User: I am looking at a 66-residue minibinder against a thioesterase superfamily protein from Actinomycetes.

The target, possibly one domain of the protein: MDAYGHVNNAVFVRYLEEARIDFLFRPDKDFKQGSVVTRHEIDYKRQLVHRHAPVDIELWVEEIRAASFKVAYEVKDPGQVYVRATTVIVPFDFQAQRPRRLTAEEREFLEEYRDTEDGPDDKKRRIGDEAVAA

The starting design: RKRLRFRIYFKKEPDGRLRAFAVYIRDDGRPAQINVFAQRKDGSFKRVRSVRVDNFTEAEWLAFIQ

Predicted complex (target, then binder):
Amino acid sequence: MDAYGHVNNAVFVRYLEEARIDFLFRPDKDFKQGSVVTRHEIDYKRQLVHRHAPVDIELWVEEIRAASFKVAYEVKDPGQVYVRATTVIVPFDFQAQRPRRLTAEEREFLEEYRDTEDGPDDKKRRIGDEAVAA
Amino acid sequence: RKRLRFRIYFKKEPDGRLRAFAVYIRDDGRPAQINVFAQRKDGSFKRVRSVRVDNFTEAEWLAFIQ
């Protein structure tokens, strides 16, 4: 691959966008009520050059609030992480032209994919504890 | 804990531009859908094809990304 990864970076940005769309508009789950993206953060950890070997992308939900949620991504191969990114998404009512709250169905779906890196490793967060607040 | 997973295969066209195949992987490890992207001259990508492959044999979807 060439000296600069403009092509490489453009690939990943596009793919992260497409992965998010596929996640939100899955056949058995439906965010058809709408949403908007309010922020992207992308951290390029290592240069990825074009090659025949494939790369893996994972997407999960890092944070869920009443009127927003954050999706996280990693682009990697078995040996290393190339890109980490997050996207903040706000449920949006396009007919009323205003933000809306997540529905119970939307929240339940997002909870299926909720994972944090620092881990609500269940042992450390203990049900009922507010360790972070304390 | 679930994560949506996919794997991207790259192919270089004779003119040097990239074509990419994003294979979306179900929880059971089988592919569900393939999106095909072609690189424009400015380096940006355009999705040019999207195919559900959950009823494809392995040979069929592998042939699709070659």

How does the design sit on the target?

Model: All structures and outcomes here are computed, and none is confirmed by experiment. The binder's first strand pairs with a target strand, with backbone hydrogen bonds from binder Leu4, Phe6 and Ile8 to target Leu59, Ile57 and Val55. Nearby basic residues form salt bridges with target Asp56, Glu58, Glu112 and Asp115. The rest of the binder's sheet lies against the target helix carrying Tyr15, Glu18 and Asp22.

User: What happens with p.Arg3Val and p.Arg7Leu in the binder?

Model: This variant is predicted to bind worse, so the starting design remains the current lead. Binder Arg3, in the opening loop, pairs with target Glu58 and Asp115, and binder Arg7, on the first strand, with target Asp56. Hydrophobic replacements cannot form these salt bridges, a plausible cost, though the variant has no reliable placement from which to read new contacts.

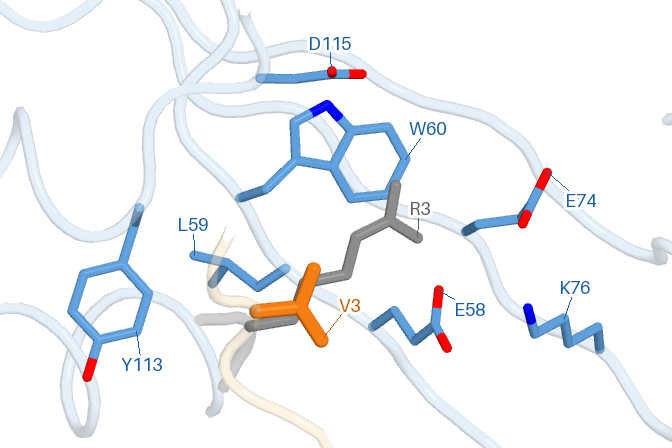
Mutation p.Arg3Val near target Glu58, Trp60 and Asp115, with the old side chain gray, the new one orange and target residues blue. Here and below, any dashes link polar atoms that lie close in one sampled model; the text counts only contacts that most of the models share.

User: And p.Arg7Asn alone?

Model: The predicted effect is negative. Asparagine is polar but short and uncharged, and again the binder's placement is uncertain. Both variants lacking Arg7 fare worse, suggesting that its salt bridge to target Asp56 matters.

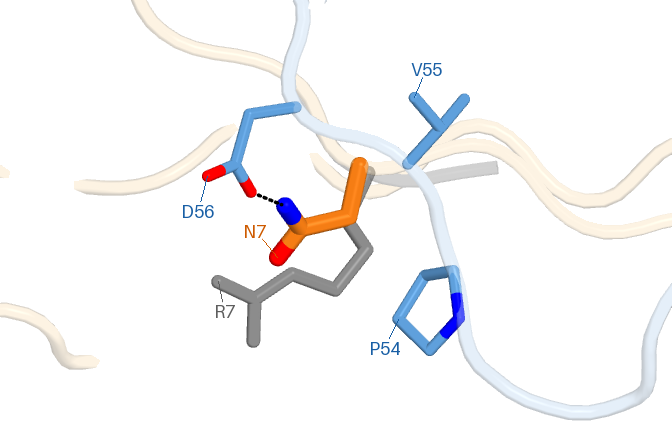
Mutation p.Arg7Asn beside target Pro54, Val55 and Asp56.

User: What about p.Lys2Arg, p.Ile8Phe, p.Tyr9Gln and p.Phe10Asp together?

Model: Predicted binding is about the same, and none is kept. Binder Arg2 and Phe8 repeat their predecessors' contacts. Binder Gln9 stays against target Pro54 and adds a hydrogen bond to the backbone of target His52. Binder Asp10 hydrogen-bonds to target His50, which Phe10 only grazes. Individual gains and losses could be cancelling.

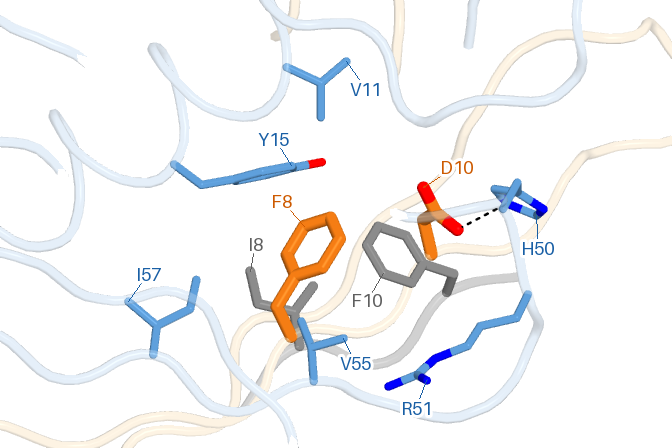
Mutations p.Ile8Phe and p.Phe10Asp among target Tyr15, His50, Val55 and Ile57.

User: How does p.Tyr24Phe fare?

Model: The modelled interface is essentially unchanged, so the current lead stays. On the binder's second strand, Tyr24 has no lasting contact, and phenylalanine merely brushes target Asp22. The hydroxyl seems dispensable in this design.

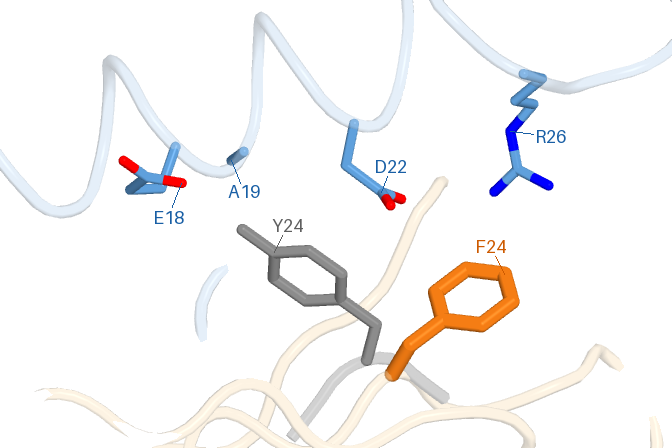
Mutation p.Tyr24Phe near target Glu18, Asp22 and Arg26.

User: What does p.Phe10Trp do?

Model: The modelled interface improves, and this variant becomes the current lead. Binder Phe10, on the first strand, hardly reaches target His50, Arg51 and Val55. Tryptophan rests against all of them and against target Tyr15, to which it also hydrogen-bonds. Its larger ring probably fills spare room while supplying an NH donor that phenylalanine lacks.

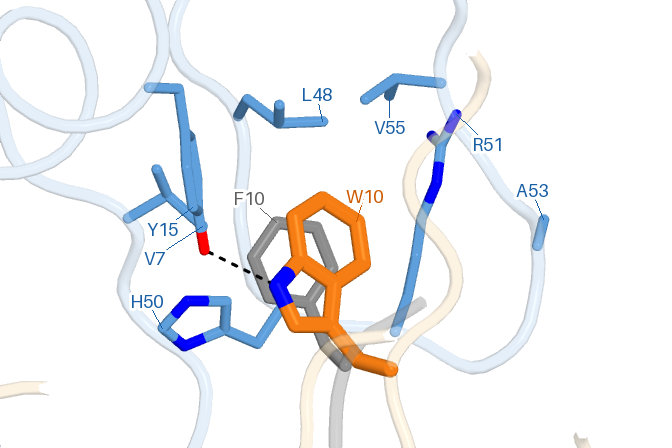
Mutation p.Phe10Trp among target Tyr15, His50, Arg51 and Val55.

User: And p.Lys2Arg by itself?

Model: The predicted effect is neutral, and lysine stays. Either residue in the binder's opening loop lies against target Glu112 and Tyr113 and forms a salt bridge with the glutamate. Arginine adds a hydrogen bond to that tyrosine without evident benefit.

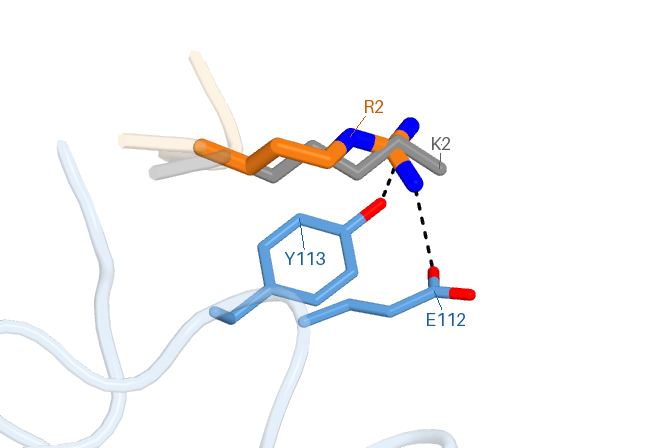
Mutation p.Lys2Arg beside target Glu112 and Tyr113.

User: What comes of p.Gly16Tyr with p.Phe37Leu?

Model: The variant is predicted to bind better, and both are carried forward. In the preceding lead, binder Phe37 on the third strand touches only target Glu18, whereas leucine also reaches target Tyr15. Binder Asn35 gains a hydrogen bond to target Glu18, although binder Arg47 now sits near the like-charged target Arg14. Binder position 16 makes no stable contact either way. Leucine may fit the helix better, but neither mutation is tested alone.

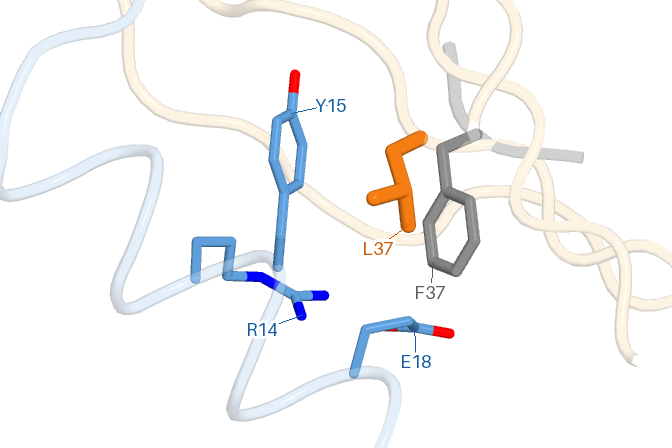
Mutation p.Phe37Leu facing target Arg14, Tyr15 and Glu18.

User: What about p.Phe6Val?

Model: It is predicted to bind more tightly and becomes the current lead. Valine keeps the first strand's backbone bond to target Ile57 but gives up the ring's contacts with target Ala19 and Asp22. Binder Leu4 now settles against target Ala19 and Leu59, and binder Tyr24 moves its hydrogen bond from target Arg26 to the backbone of target Glu18. Binder Asn35 and Arg47 lose polar links to target Asp22. A smaller side chain may let neighbours seat better, though these mixed changes do not clearly explain the gain.

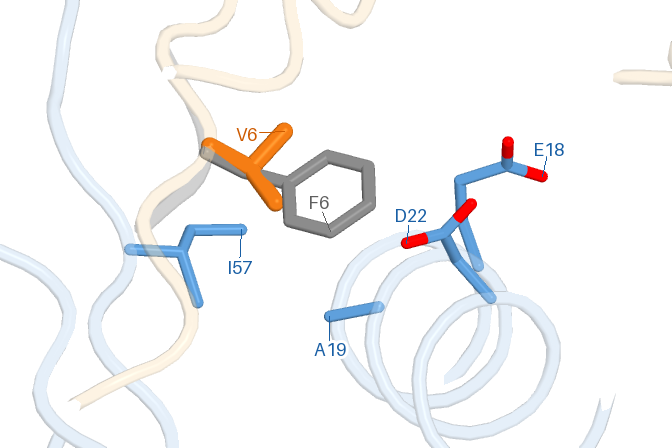
Mutation p.Phe6Val near target Ala19, Asp22 and Ile57.

User: How does p.Arg3Lys compare?

Model: Predicted binding holds level, and arginine is retained. Lysine keeps the contact with target Trp60 and the salt bridge to target Glu58 but loses the one to target Asp115, which therefore looks less important.

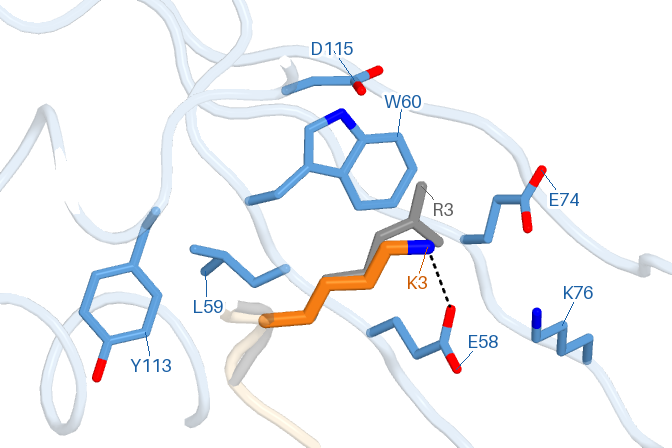
Mutation p.Arg3Lys beside target Glu58, Trp60 and Asp115.

User: What happens with p.Lys2Arg, p.Leu4Phe, p.Ala22Leu and p.Tyr24Arg?

Model: The predicted effect is positive, and all four enter the current lead. Binder Phe4 keeps leucine's contacts with target Phe23 and Leu59, trading target Ala19 for Asp22 and Tyr113. Binder Arg2 hydrogen-bonds to that same tyrosine. On the binder's second strand, Leu22 covers target Tyr15 as well as Glu18, while Arg24 loses tyrosine's contacts with target Glu18 and Asp22. Fuller hydrophobic packing may outweigh that loss, but the credit belongs to the group.

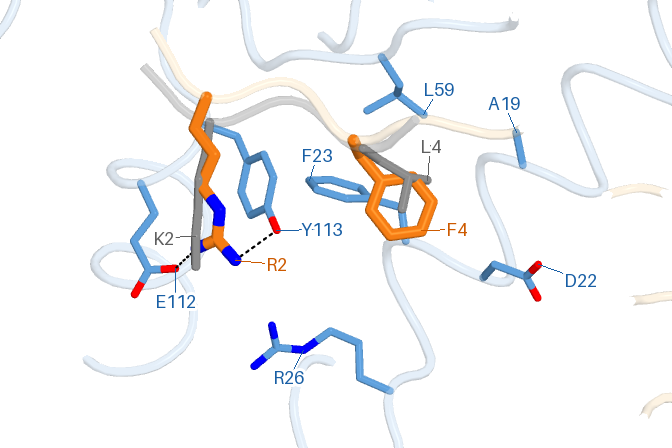
Mutations p.Leu4Phe and p.Lys2Arg among target Phe23, Leu59, Glu112 and Tyr113.

User: And p.Arg2Phe, p.Arg3Ala, p.Phe4Leu and p.Val6Leu?

Model: The modelled interface deteriorates, and the current lead stands. The binder's opening loop loses its salt bridges to target Glu112 and Glu58, and binder Ala3 only skims target Trp60. Binder Leu4 regains target Ala19 but leaves target Tyr113, while binder Leu6 makes the same contacts as valine. Lost charge pairing is a likely contributor, though it is not isolated.

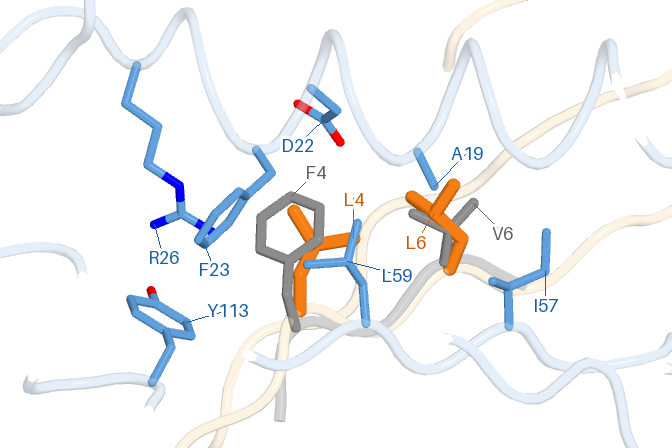
Mutations p.Phe4Leu and p.Val6Leu near target Ala19, Phe23, Ile57 and Tyr113.

User: What about p.Arg3Ile, p.Phe4Trp, p.Ile8Leu and p.Ala20Lys?

Model: This variant is predicted to bind far worse and is dropped. Binder Ile3 cannot form the salt bridge to target Glu58, and binder Leu8 loses target Ile57. Binder Trp4 reaches further, to target Arg26 and Phe109, and binder Lys20, on the second strand, exchanges alanine's contact with target Tyr15 for a salt bridge to target Glu18. The whole binder shifts, and its Trp10 loses the hydrogen bond to target Tyr15. Added bulk may displace the sheet, costing more than the new contacts return.

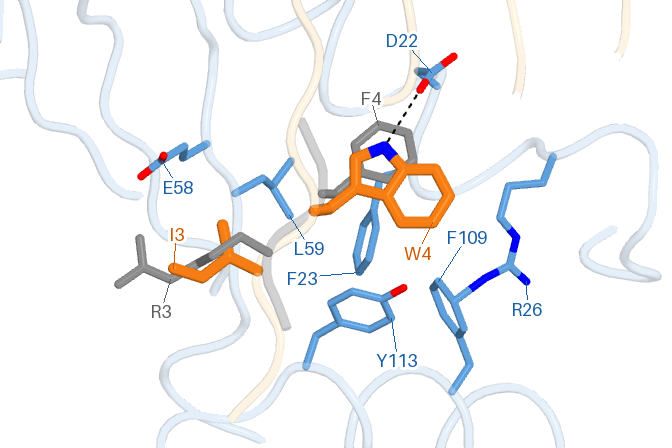
Mutations p.Phe4Trp and p.Arg3Ile among target Asp22, Phe23, Glu58 and Phe109.

User: What does p.Leu37Tyr do?

Model: It is predicted to bind more weakly, so leucine stays. Tyrosine gains a hydrogen bond to target Glu18 but loses contact with target Tyr15. As with the earlier phenylalanine, an aromatic ring may suit this spot less well than a compact aliphatic group.

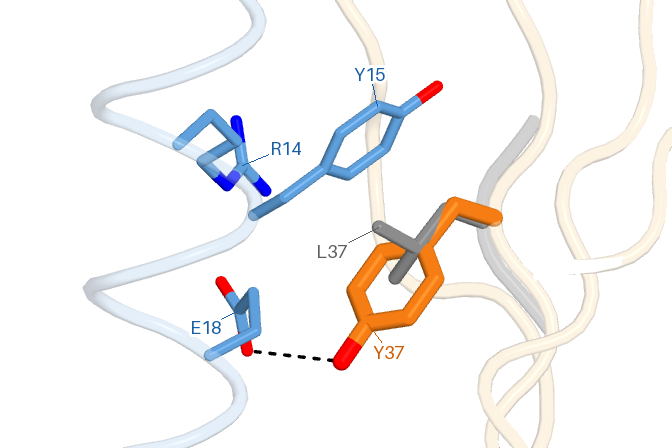
Mutation p.Leu37Tyr facing target Arg14, Tyr15 and Glu18.

User: How does p.Trp10Ile fare?

Model: Its predicted effect is negative, and tryptophan is kept. Isoleucine still meets target Tyr15 and His50 but loses the hydrogen bond and the packing with target Val7, Leu48, Arg51 and Val55. New contacts from binder Lys12 to target Met1 and His50 apparently cannot replace the broad ring.

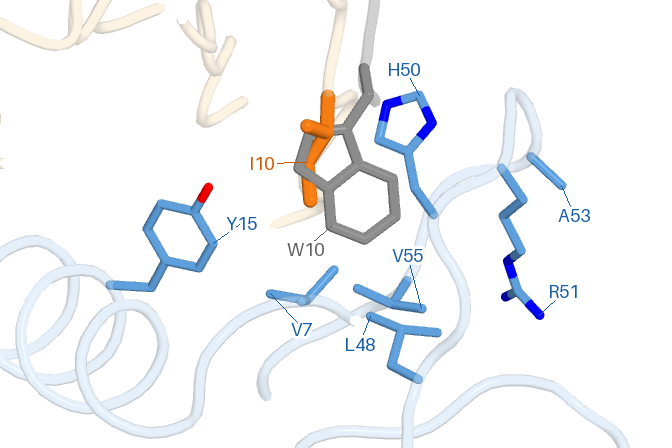
Mutation p.Trp10Ile among target Val7, Tyr15, Leu48 and His50.

User: And p.Arg52Glu?

Model: Predicted binding is much the same, and the mutation is not adopted. Neither side chain at this position on the binder's fourth strand engages the target, which probably explains why reversing the charge is tolerated.

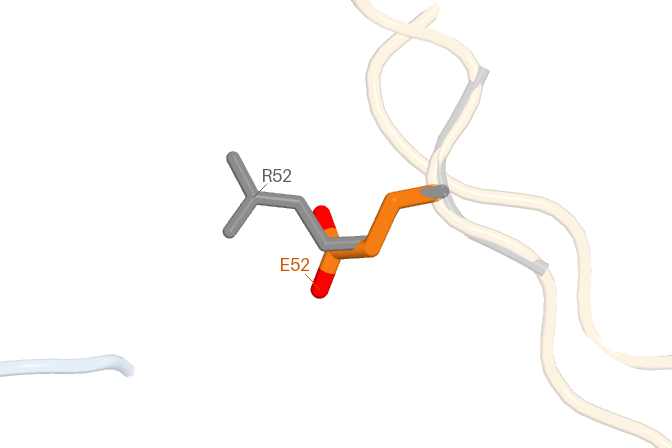
Mutation p.Arg52Glu, with no target residue near enough to draw.

User: What about p.Arg26Leu with p.Gln39Glu?

Model: The modelled interface neither improves nor deteriorates appreciably, so the current lead stays. Binder positions 26, in a loop, and 39, on the third strand, have no persistent target contact before or after.

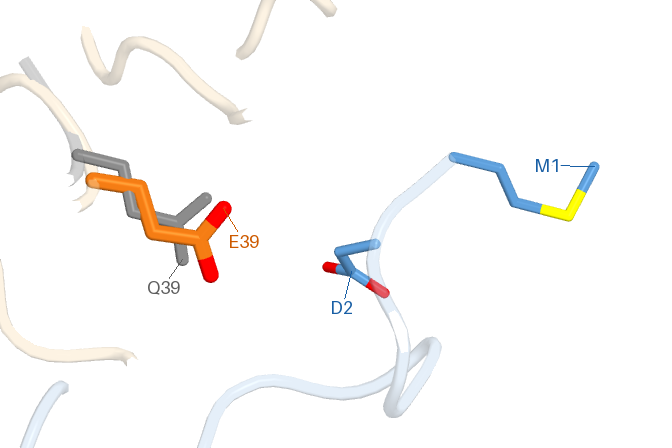
Mutation p.Gln39Glu with target Met1 and Asp2.

User: Which design is best overall?

Model: It carries p.Lys2Arg, p.Leu4Phe, p.Phe6Val, p.Phe10Trp, p.Gly16Tyr, p.Ala22Leu, p.Tyr24Arg and p.Phe37Leu. It is predicted to bind far better than the start, with a confidently modelled interface.

Its sequence: RRRFRVRIYWKKEPDYRLRAFLVRIRDDGRPAQINVLAQRKDGSFKRVRSVRVDNFTEAEWLAFIQ

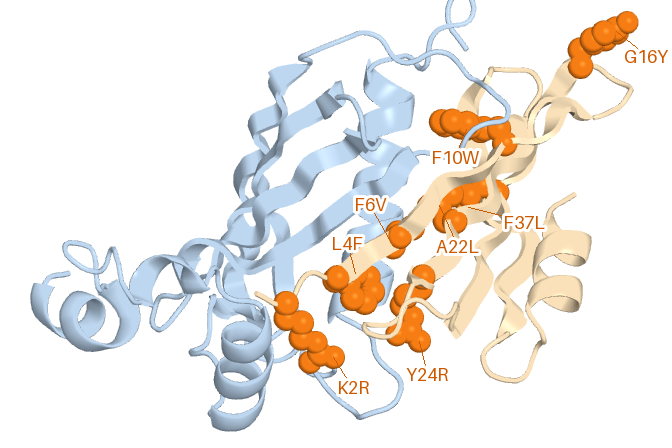
The final complex, with the target pale blue, the binder pale orange and side chains that differ from the start as orange spheres.

User: What does this target want from a binder?

Model: The predictions favor a strand paired with target Val55 to Leu59, carrying tryptophan at binder position 10 and a small hydrophobic residue such as valine at 6. Binder Phe4 and Ile8 complete that face, though their evidence comes from combined mutations. Positive side chains at binder positions 2, 3 and 7 match target Glu112, Glu58 and Asp56, with lysine or arginine serving at the first two. Against target Tyr15, the predictions favor binder Leu37 and, less certainly, Leu22 and a small Ala20.

They argue against removing those positive charges, replacing binder Trp10 with isoleucine, placing tyrosine at 37, or enlarging 4 and 20 together, although that pair is seen only alongside other mutations. An extra hydrogen bond or salt bridge appears to be a poor trade when it costs packing around target Tyr15.